The target was an HxlR-type helix-turn-helix domain protein from the Bacteroidota/Chlorobiota group.

Target sequence: MENNLNPAHCPAMDTIALIGGRWKVVILHVLSKHARRFGEISVRVPSISRKVLTEQLKELEADGLISRKQYNELPRKVEYALTEYGESLCPLLAYIAAWTKESVHTRLN

The site combined a helical face with a neighbouring patch rich in charged residues. The binder was an antibody Fv, numbered here sequentially along each chain.

Starting design: VH: QITLKESGPTLVKPTQTLTLTCTFSGFSLNPYGGYISWIRQPPGKALEWLALIDGSGIELNNPSLKSRLTVTKDTSKNQVVLTMTNMDPVDTATYYCARVRWSSGFHYWGQGTLVTVSS VL: DIQMTQSPSSLSTSVGDRVTITCRASQGIERALAWYQQKPGKAPKLLIYEASKLRSGVASRFSGSGSGTDFTFTISSLQPEDVATYFCQQSYEYPPTFGQGTKLEIK

Predicted structure:
């Protein structure tokens, strides 16, 4: 049975490149609850500037993880939501959160 | 278009293992397919979510039942299989499989199969 | 787990009447709430998601409102085909949980 012995290539690193950094996991988590307007995301991600949030949302949209929806109503309403691809990450993120709770709890006890 | 159908035994004895198969069409679990959840409804009672499996093979189980549940998939057959060990009469319920969007609820359901657990 | 409590448990009313069903979450779930219709012997049918968004193909007489812990489902003018059990479901956190249901009948 062949194994990938190239230590520079790890499939998990592709995931890190996609969702890594300080902000993207939190933004995806916030959007996993339901679609939200920019302001609703902003207040739920403390310490993020409007400029950084805008940049992060553009990157997530370019990567196909979120979509921007514009509604025909007054006043004009724009929401961000997970795409089907973005939603595919939700079980993974829940798994990581559960692992973290278990690991941190065990180590600190 | 999108359909799901549960199949398996309708009567099991206490302590036996239940195996149910969900056969689906109109969508794919690979590589960016949707989620398939198993949900049950005891007669006259609320629905209870049991587990899900996604297109990458990640399984999440209801914590209250996690030691008893296994969900697997066979993408070549468009099937998802629920295995539930140590069945008890309180597990008597209609069992559904459903395609789910994470934040939007359960959009497509199978017709359900009643599983009775009795001697 | 987040408990979902519905009121009333059953309701009997006349065709054309306005029907109101409530759902309360044991903790805040923002707008992560769905409403289902279930007819006897059938699988549930999703009507409303994100508390107030109507699923495509669902009649406009159905509506939902609320945020946080208190949610309302409304049928503006009851039709004979609306006889069913209605229930809510939270999708805010794991595991998703369901209300016990409200059985709706016509007098």

In the starting design, VH lay along the target helix from Glu84 to Tyr95, with arginines meeting Glu84 and Glu87 and mostly hydrophobic side chains surrounding Pro91. VL covered target Lys33 to Arg36 and reached Glu40, Arg44 and Glu79. All structures and binding outcomes came from computed models of the complex, not from measurement.

## Mutant 1: VL R31G

With VL R31G, binding was expected to fall far below that of the starting design. In CDR-L1, Arg31 had rested against target His34, hydrogen-bonded to it and to the Ala35 backbone, and formed a salt bridge with Glu40. The mutant could not be placed reliably on the target, probably because glycine offered neither the reach nor the charge for that network.

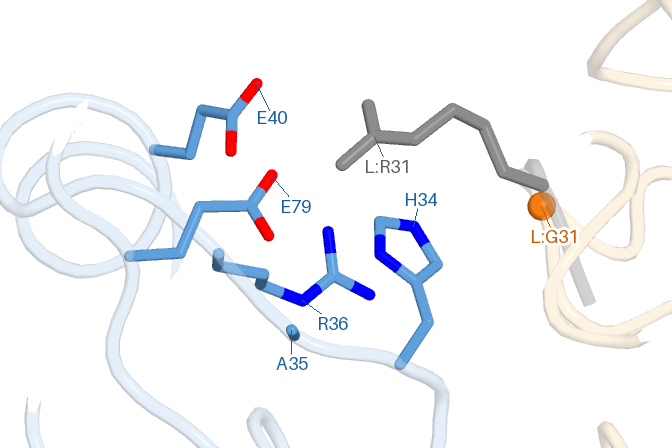
VL R31G near target His34, Ala35 and Glu40, with the old side chain gray, the new one orange and target residues blue. Each close-up shows one of several predicted models, with close polar atoms joined by dashes; the description keeps to bonds found in a majority of the models.

## Mutant 2: VL E50Y

Binding-wise, VL E50Y was predicted to be severely impaired. Glu50 in CDR-L2 had touched target His34 and hydrogen-bonded to the Ala35 backbone, despite lying near the like charge of Glu79. Tyrosine gave no trustworthy complex, suggesting that its bulk or the loss of those contacts outweighed any relief from repulsion.

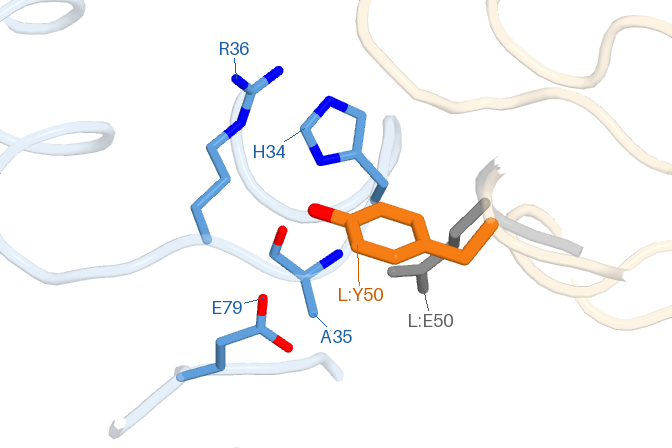
VL E50Y, overlaid on the earlier design's pose, beside target His34, Ala35 and Glu79.

## Mutant 3: VH Y32R

VH Y32R was predicted to make the binder more potent, and it became the running best. Tyr32 in CDR-H1 had leaned on target Tyr85. Arginine kept that contact and added a hydrogen bond between their backbones, while VH Asp54 lost its packing against target Pro91. The gain may therefore have come from a better-seated loop, since no salt bridge appeared.

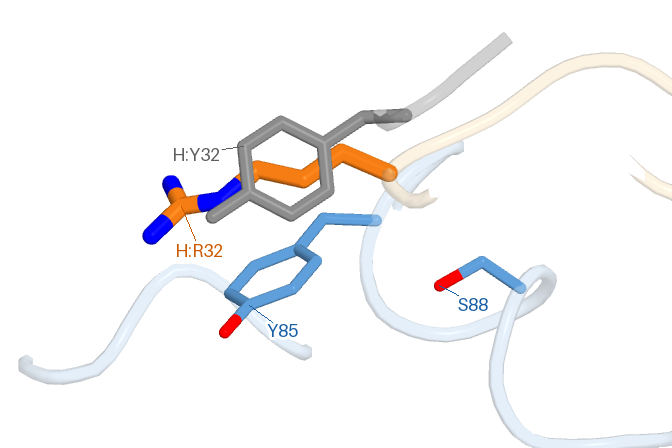
VH Y32R beside target Tyr85 and Ser88.

## Mutant 4: VH G33R

Once VH G33R was added, binding was expected to stay level with the running best. Gly33 in CDR-H1 had only grazed target Glu84 and Ser88, whereas arginine formed a salt bridge with Glu84. That glutamate already had a partner in VH Arg99, so another may have added little. The substitution was not kept.

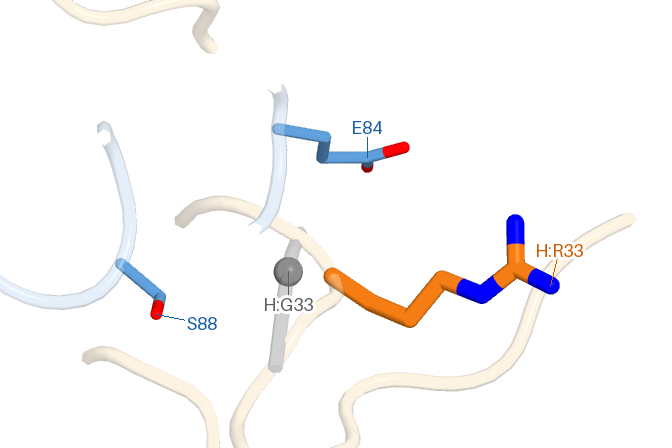
VH G33R beside target Glu84 and Ser88.

## Mutant 5: VH G33Y + VL E93K

Modelled binding was greatly impaired by VH G33Y + VL E93K. Both positions had made only faint contact, VH Gly33 with target Glu84 and Ser88, and VL Glu93 in CDR-L3 with target Lys33. Those contacts did not explain why the mutant lacked a dependable pose. Crowding by the ring or repulsion between the lysines was possible, but neither substitution was tested alone.

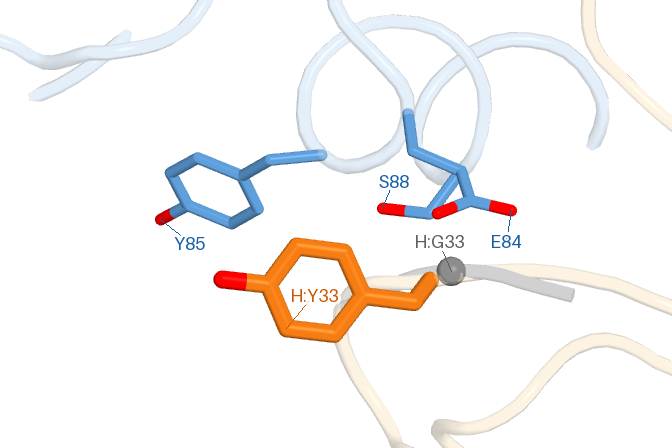
VH G33Y beside target Glu84, Tyr85 and Ser88.

## Mutant 6: VH L60T

VH L60T was predicted to leave the binder far less potent than the running best. Leu60 in CDR-H2 had covered target Pro91 and Ala94, and with threonine the binding mode became uncertain. A shorter side chain bearing a hydroxyl was probably a poor match for this nonpolar surface.

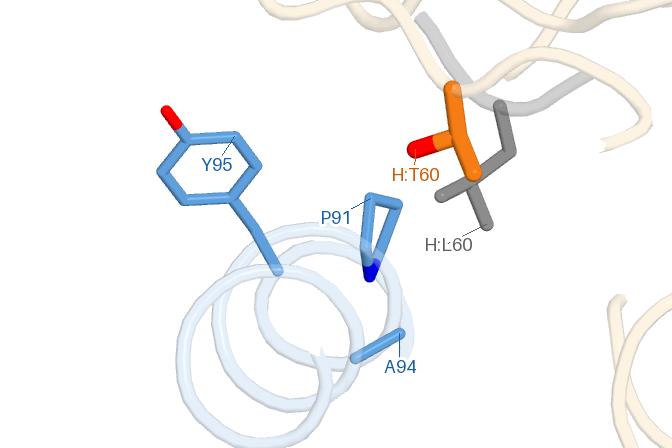
VH L60T beside target Pro91, Ala94 and Tyr95.

## Mutant 7: VH R101N + VL E50P

With VH R101N + VL E50P, binding was expected to drop steeply. VH Arg101 in CDR-H3 had lain against target Glu84 and formed a salt bridge with Glu87, while VL Glu50 had engaged target His34 and Ala35. No reliable complex emerged. Asparagine removed the positive charge and proline may have distorted CDR-L2, so either could have been responsible.

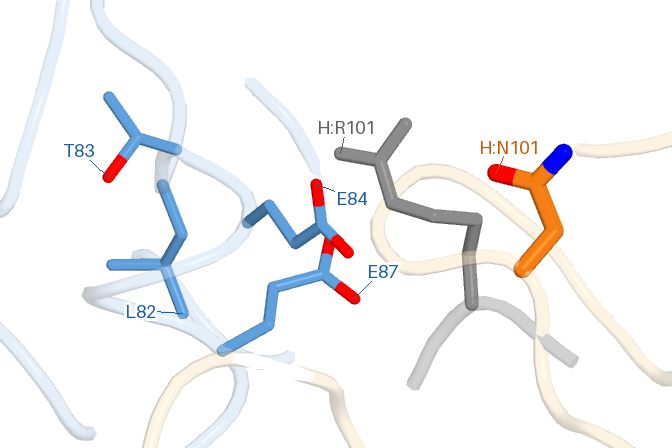
VH R101N beside target Leu82, Glu84 and Glu87.

## Mutant 8: VH D54N

Predicted binding improved with VH D54N, which joined Y32R in the running best. Asp54 in CDR-H2 had scarcely reached target Ser88 and Pro91. Asparagine hydrogen-bonded to the Ser88 backbone, and VH Tyr35 gained packing against the same serine. Unlike a charged carboxylate, an amide can donate a hydrogen bond, which plausibly suited this stretch of helix.

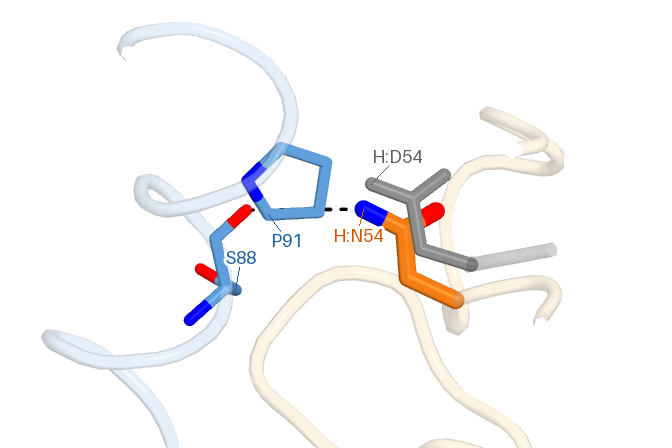
VH D54N beside target Ser88 and Pro91.

## Mutant 9: VH P31Y + VL E30Y

VH P31Y + VL E30Y was predicted to render the binder much less potent. VH Pro31 in CDR-H1 had merely brushed target Ser88, but VL Glu30 in CDR-L1 had touched target His34 and formed salt bridges with Arg36 and Arg44. The mutant had no well-defined placement. Losing the acid was a likely cause, although replacing the proline could also have reshaped its loop.

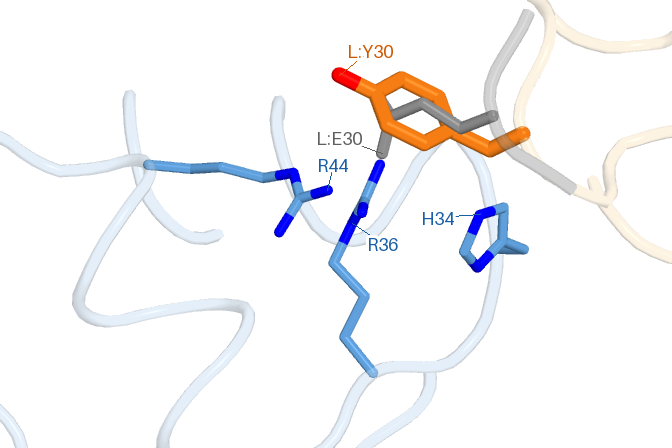
VL E30Y beside target His34, Arg36 and Arg44.

## Mutant 10: VH R101N + VL R31H

Once VH R101N + VL R31H was introduced, binding was expected to decrease sharply. The pair removed the arginines that had formed salt bridges with target Glu87 and Glu40, respectively, and left no credible pose. Histidine, shorter and mostly neutral, was also unlikely to reproduce the bonds to target His34 and Ala35. The separate cost of each substitution remained unknown.

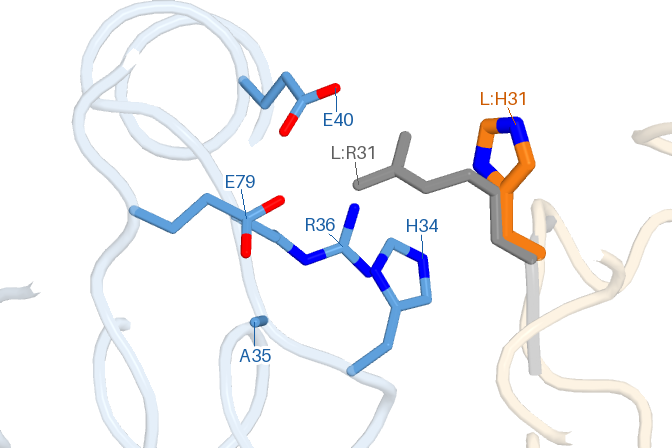
VL R31H beside target His34, Ala35 and Glu40.

## Mutant 11: VH G33K

In computed binding, VH G33K was essentially unchanged, and it was not carried forward. Lysine lay against target Glu84, which glycine had hardly touched, but formed no salt bridge. As with arginine, the position seemed to accommodate a flexible basic side chain without benefiting from it.

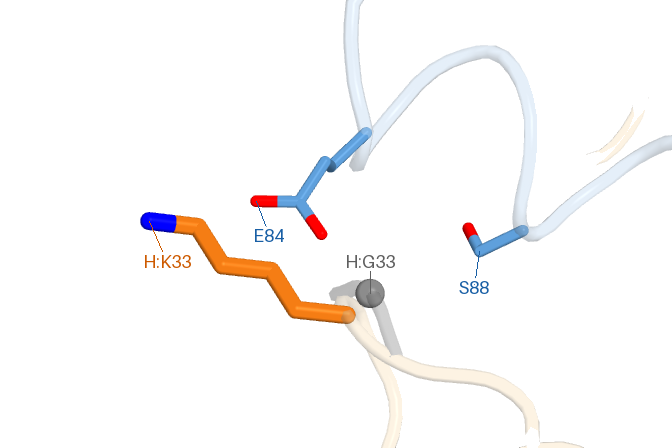
VH G33K beside target Glu84 and Ser88.

## Mutant 12: VL E30T

VL E30T was predicted to make the binder less potent than the running best. Threonine hydrogen-bonded to target His34 but gave up the salt bridges with Arg36 and Arg44. Elsewhere, VH Tyr35 lost packing against target Ser88, as did VH Trp102 against target Glu87 and Cys90. A neutral hydrogen bond apparently could not replace the charge pairing.

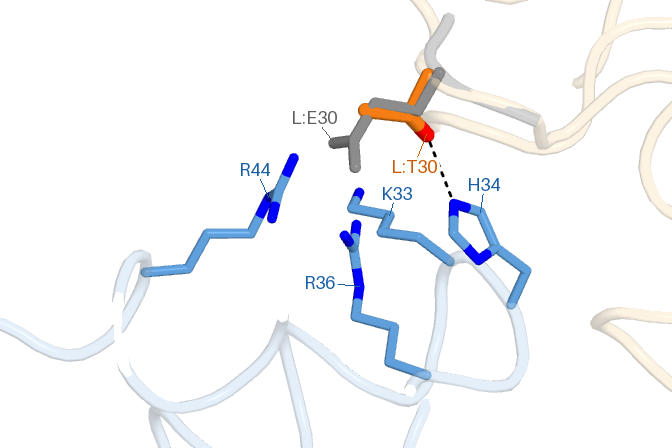
VL E30T beside target His34, Arg36 and Arg44.

## Mutant 13: VH N30S + Y35L

With VH N30S + Y35L, binding was expected to increase greatly, and both CDR-H1 substitutions entered the running best. Position 30 had no persistent target contact before or after. Tyr35 had hydrogen-bonded to the target Glu87 backbone and pressed against Glu87, Ser88 and Pro91, whereas leucine only skimmed Glu87 and Pro91.

The new contacts arose nearby. The VH Gly34 backbone hydrogen-bonded to target Glu84, and VH Leu52 and Leu60 settled against target Pro91 and Ala94, respectively. A smaller residue at 35 may have let its neighbours approach the helix, but its effect was not separated from that of Ser30.

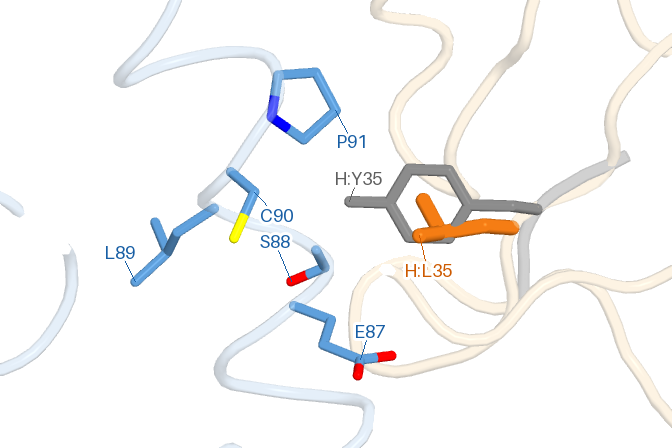
VH Y35L beside target Glu87, Ser88 and Pro91.

## Mutant 14: VH E59M + L60V

Binding-wise, VH E59M + L60V was predicted to be about unchanged, and the pair was not retained. VH position 59 held target Tyr95 through a backbone hydrogen bond, which methionine preserved. Valine touched target Pro91 where leucine had touched Ala94, and VH Asn54 replaced VH Leu52 against Pro91. Valine resembles threonine in shape, so its tolerance hinted that polarity had been the problem in L60T, although the surrounding sequence differed.

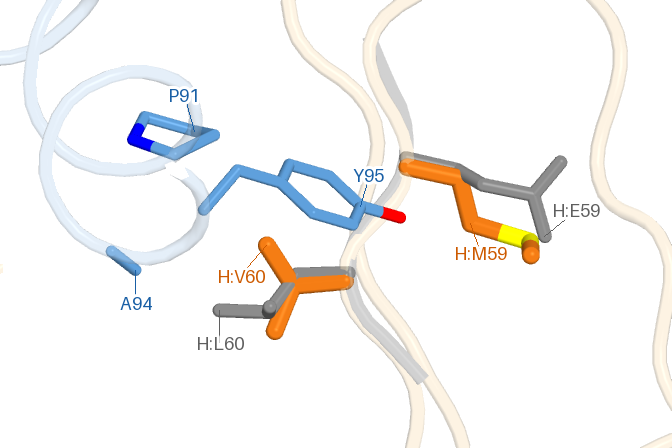
VH E59M + L60V beside target Pro91, Ala94 and Tyr95.

## Mutant 15: VH R32Y + L35G

VH R32Y + L35G was predicted to leave the binder far less potent. Tyrosine still rested on target Tyr85 but lacked the backbone hydrogen bond. Glycine gave up the light contacts of leucine, and VH Leu52 lost its packing against target Pro91. Undoing the favorable Y32R probably contributed, and glycine may also have left a cavity or loosened the loop.

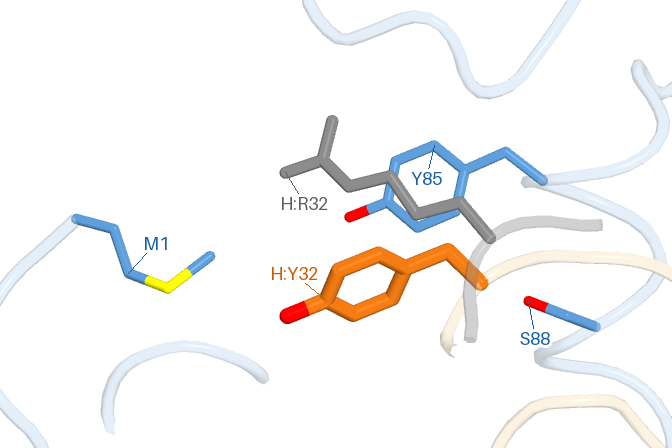
VH R32Y beside target Met1, Tyr85 and Ser88.

## The resulting design

The best design overall was mutant 13, carrying VH N30S + Y32R + Y35L + D54N with VL unchanged. It was predicted to bind far better than the starting design, and its interface was modelled with confidence.

Final design: VH: QITLKESGPTLVKPTQTLTLTCTFSGFSLSPRGGLISWIRQPPGKALEWLALINGSGIELNNPSLKSRLTVTKDTSKNQVVLTMTNMDPVDTATYYCARVRWSSGFHYWGQGTLVTVSS VL: DIQMTQSPSSLSTSVGDRVTITCRASQGIERALAWYQQKPGKAPKLLIYEASKLRSGVASRFSGSGSGTDFTFTISSLQPEDVATYFCQQSYEYPPTFGQGTKLEIK

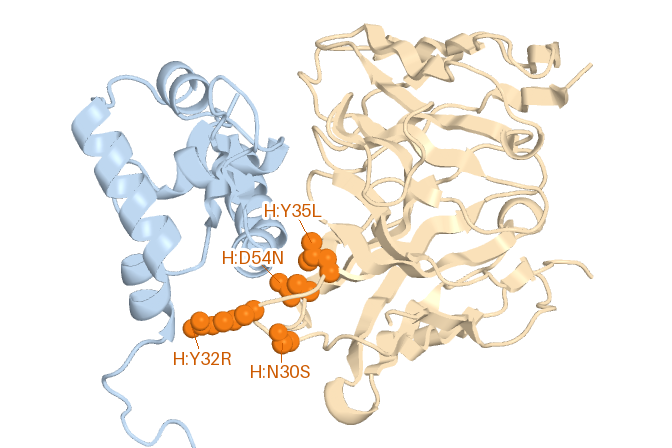
The whole final complex, with the target pale blue, the binder pale orange and side chains that differ from the start as orange spheres.

## What the target wants

At the charged patch, the predictions favored complementary charges: glutamate at VL 30 for target Arg36 and Arg44, and arginine at VL 31 for target Glu40 and the His34 loop. They also favored keeping VL Glu50 against that loop. VL Lys53 and Tyr92, never varied, met target Glu79 and Lys33, respectively.

On the helix, VH Arg99 and Arg101 paired with target Glu84 and Glu87, and VH Trp102 spanned target Ser32, Glu87, Cys90 and Pro91, though none was varied alone. The predictions favored arginine at VH 32 and asparagine at VH 54, both bonding to target backbone. Around target Pro91, Ala94 and Tyr95, the best design kept nonpolar side chains at VH 52, 58 and 60. Leucine was preferred to tyrosine at VH 35, at least alongside VH Ser30.

The changes to avoid, according to the predictions, were removing the charge at VL 30 or 31, putting tyrosine at VL 50 and placing a small polar residue at VH 60. Asparagine at VH 101 and glycine at VH 35 were also suspect, though seen only in paired substitutions. A basic residue at VH 33 added contact but no predicted benefit.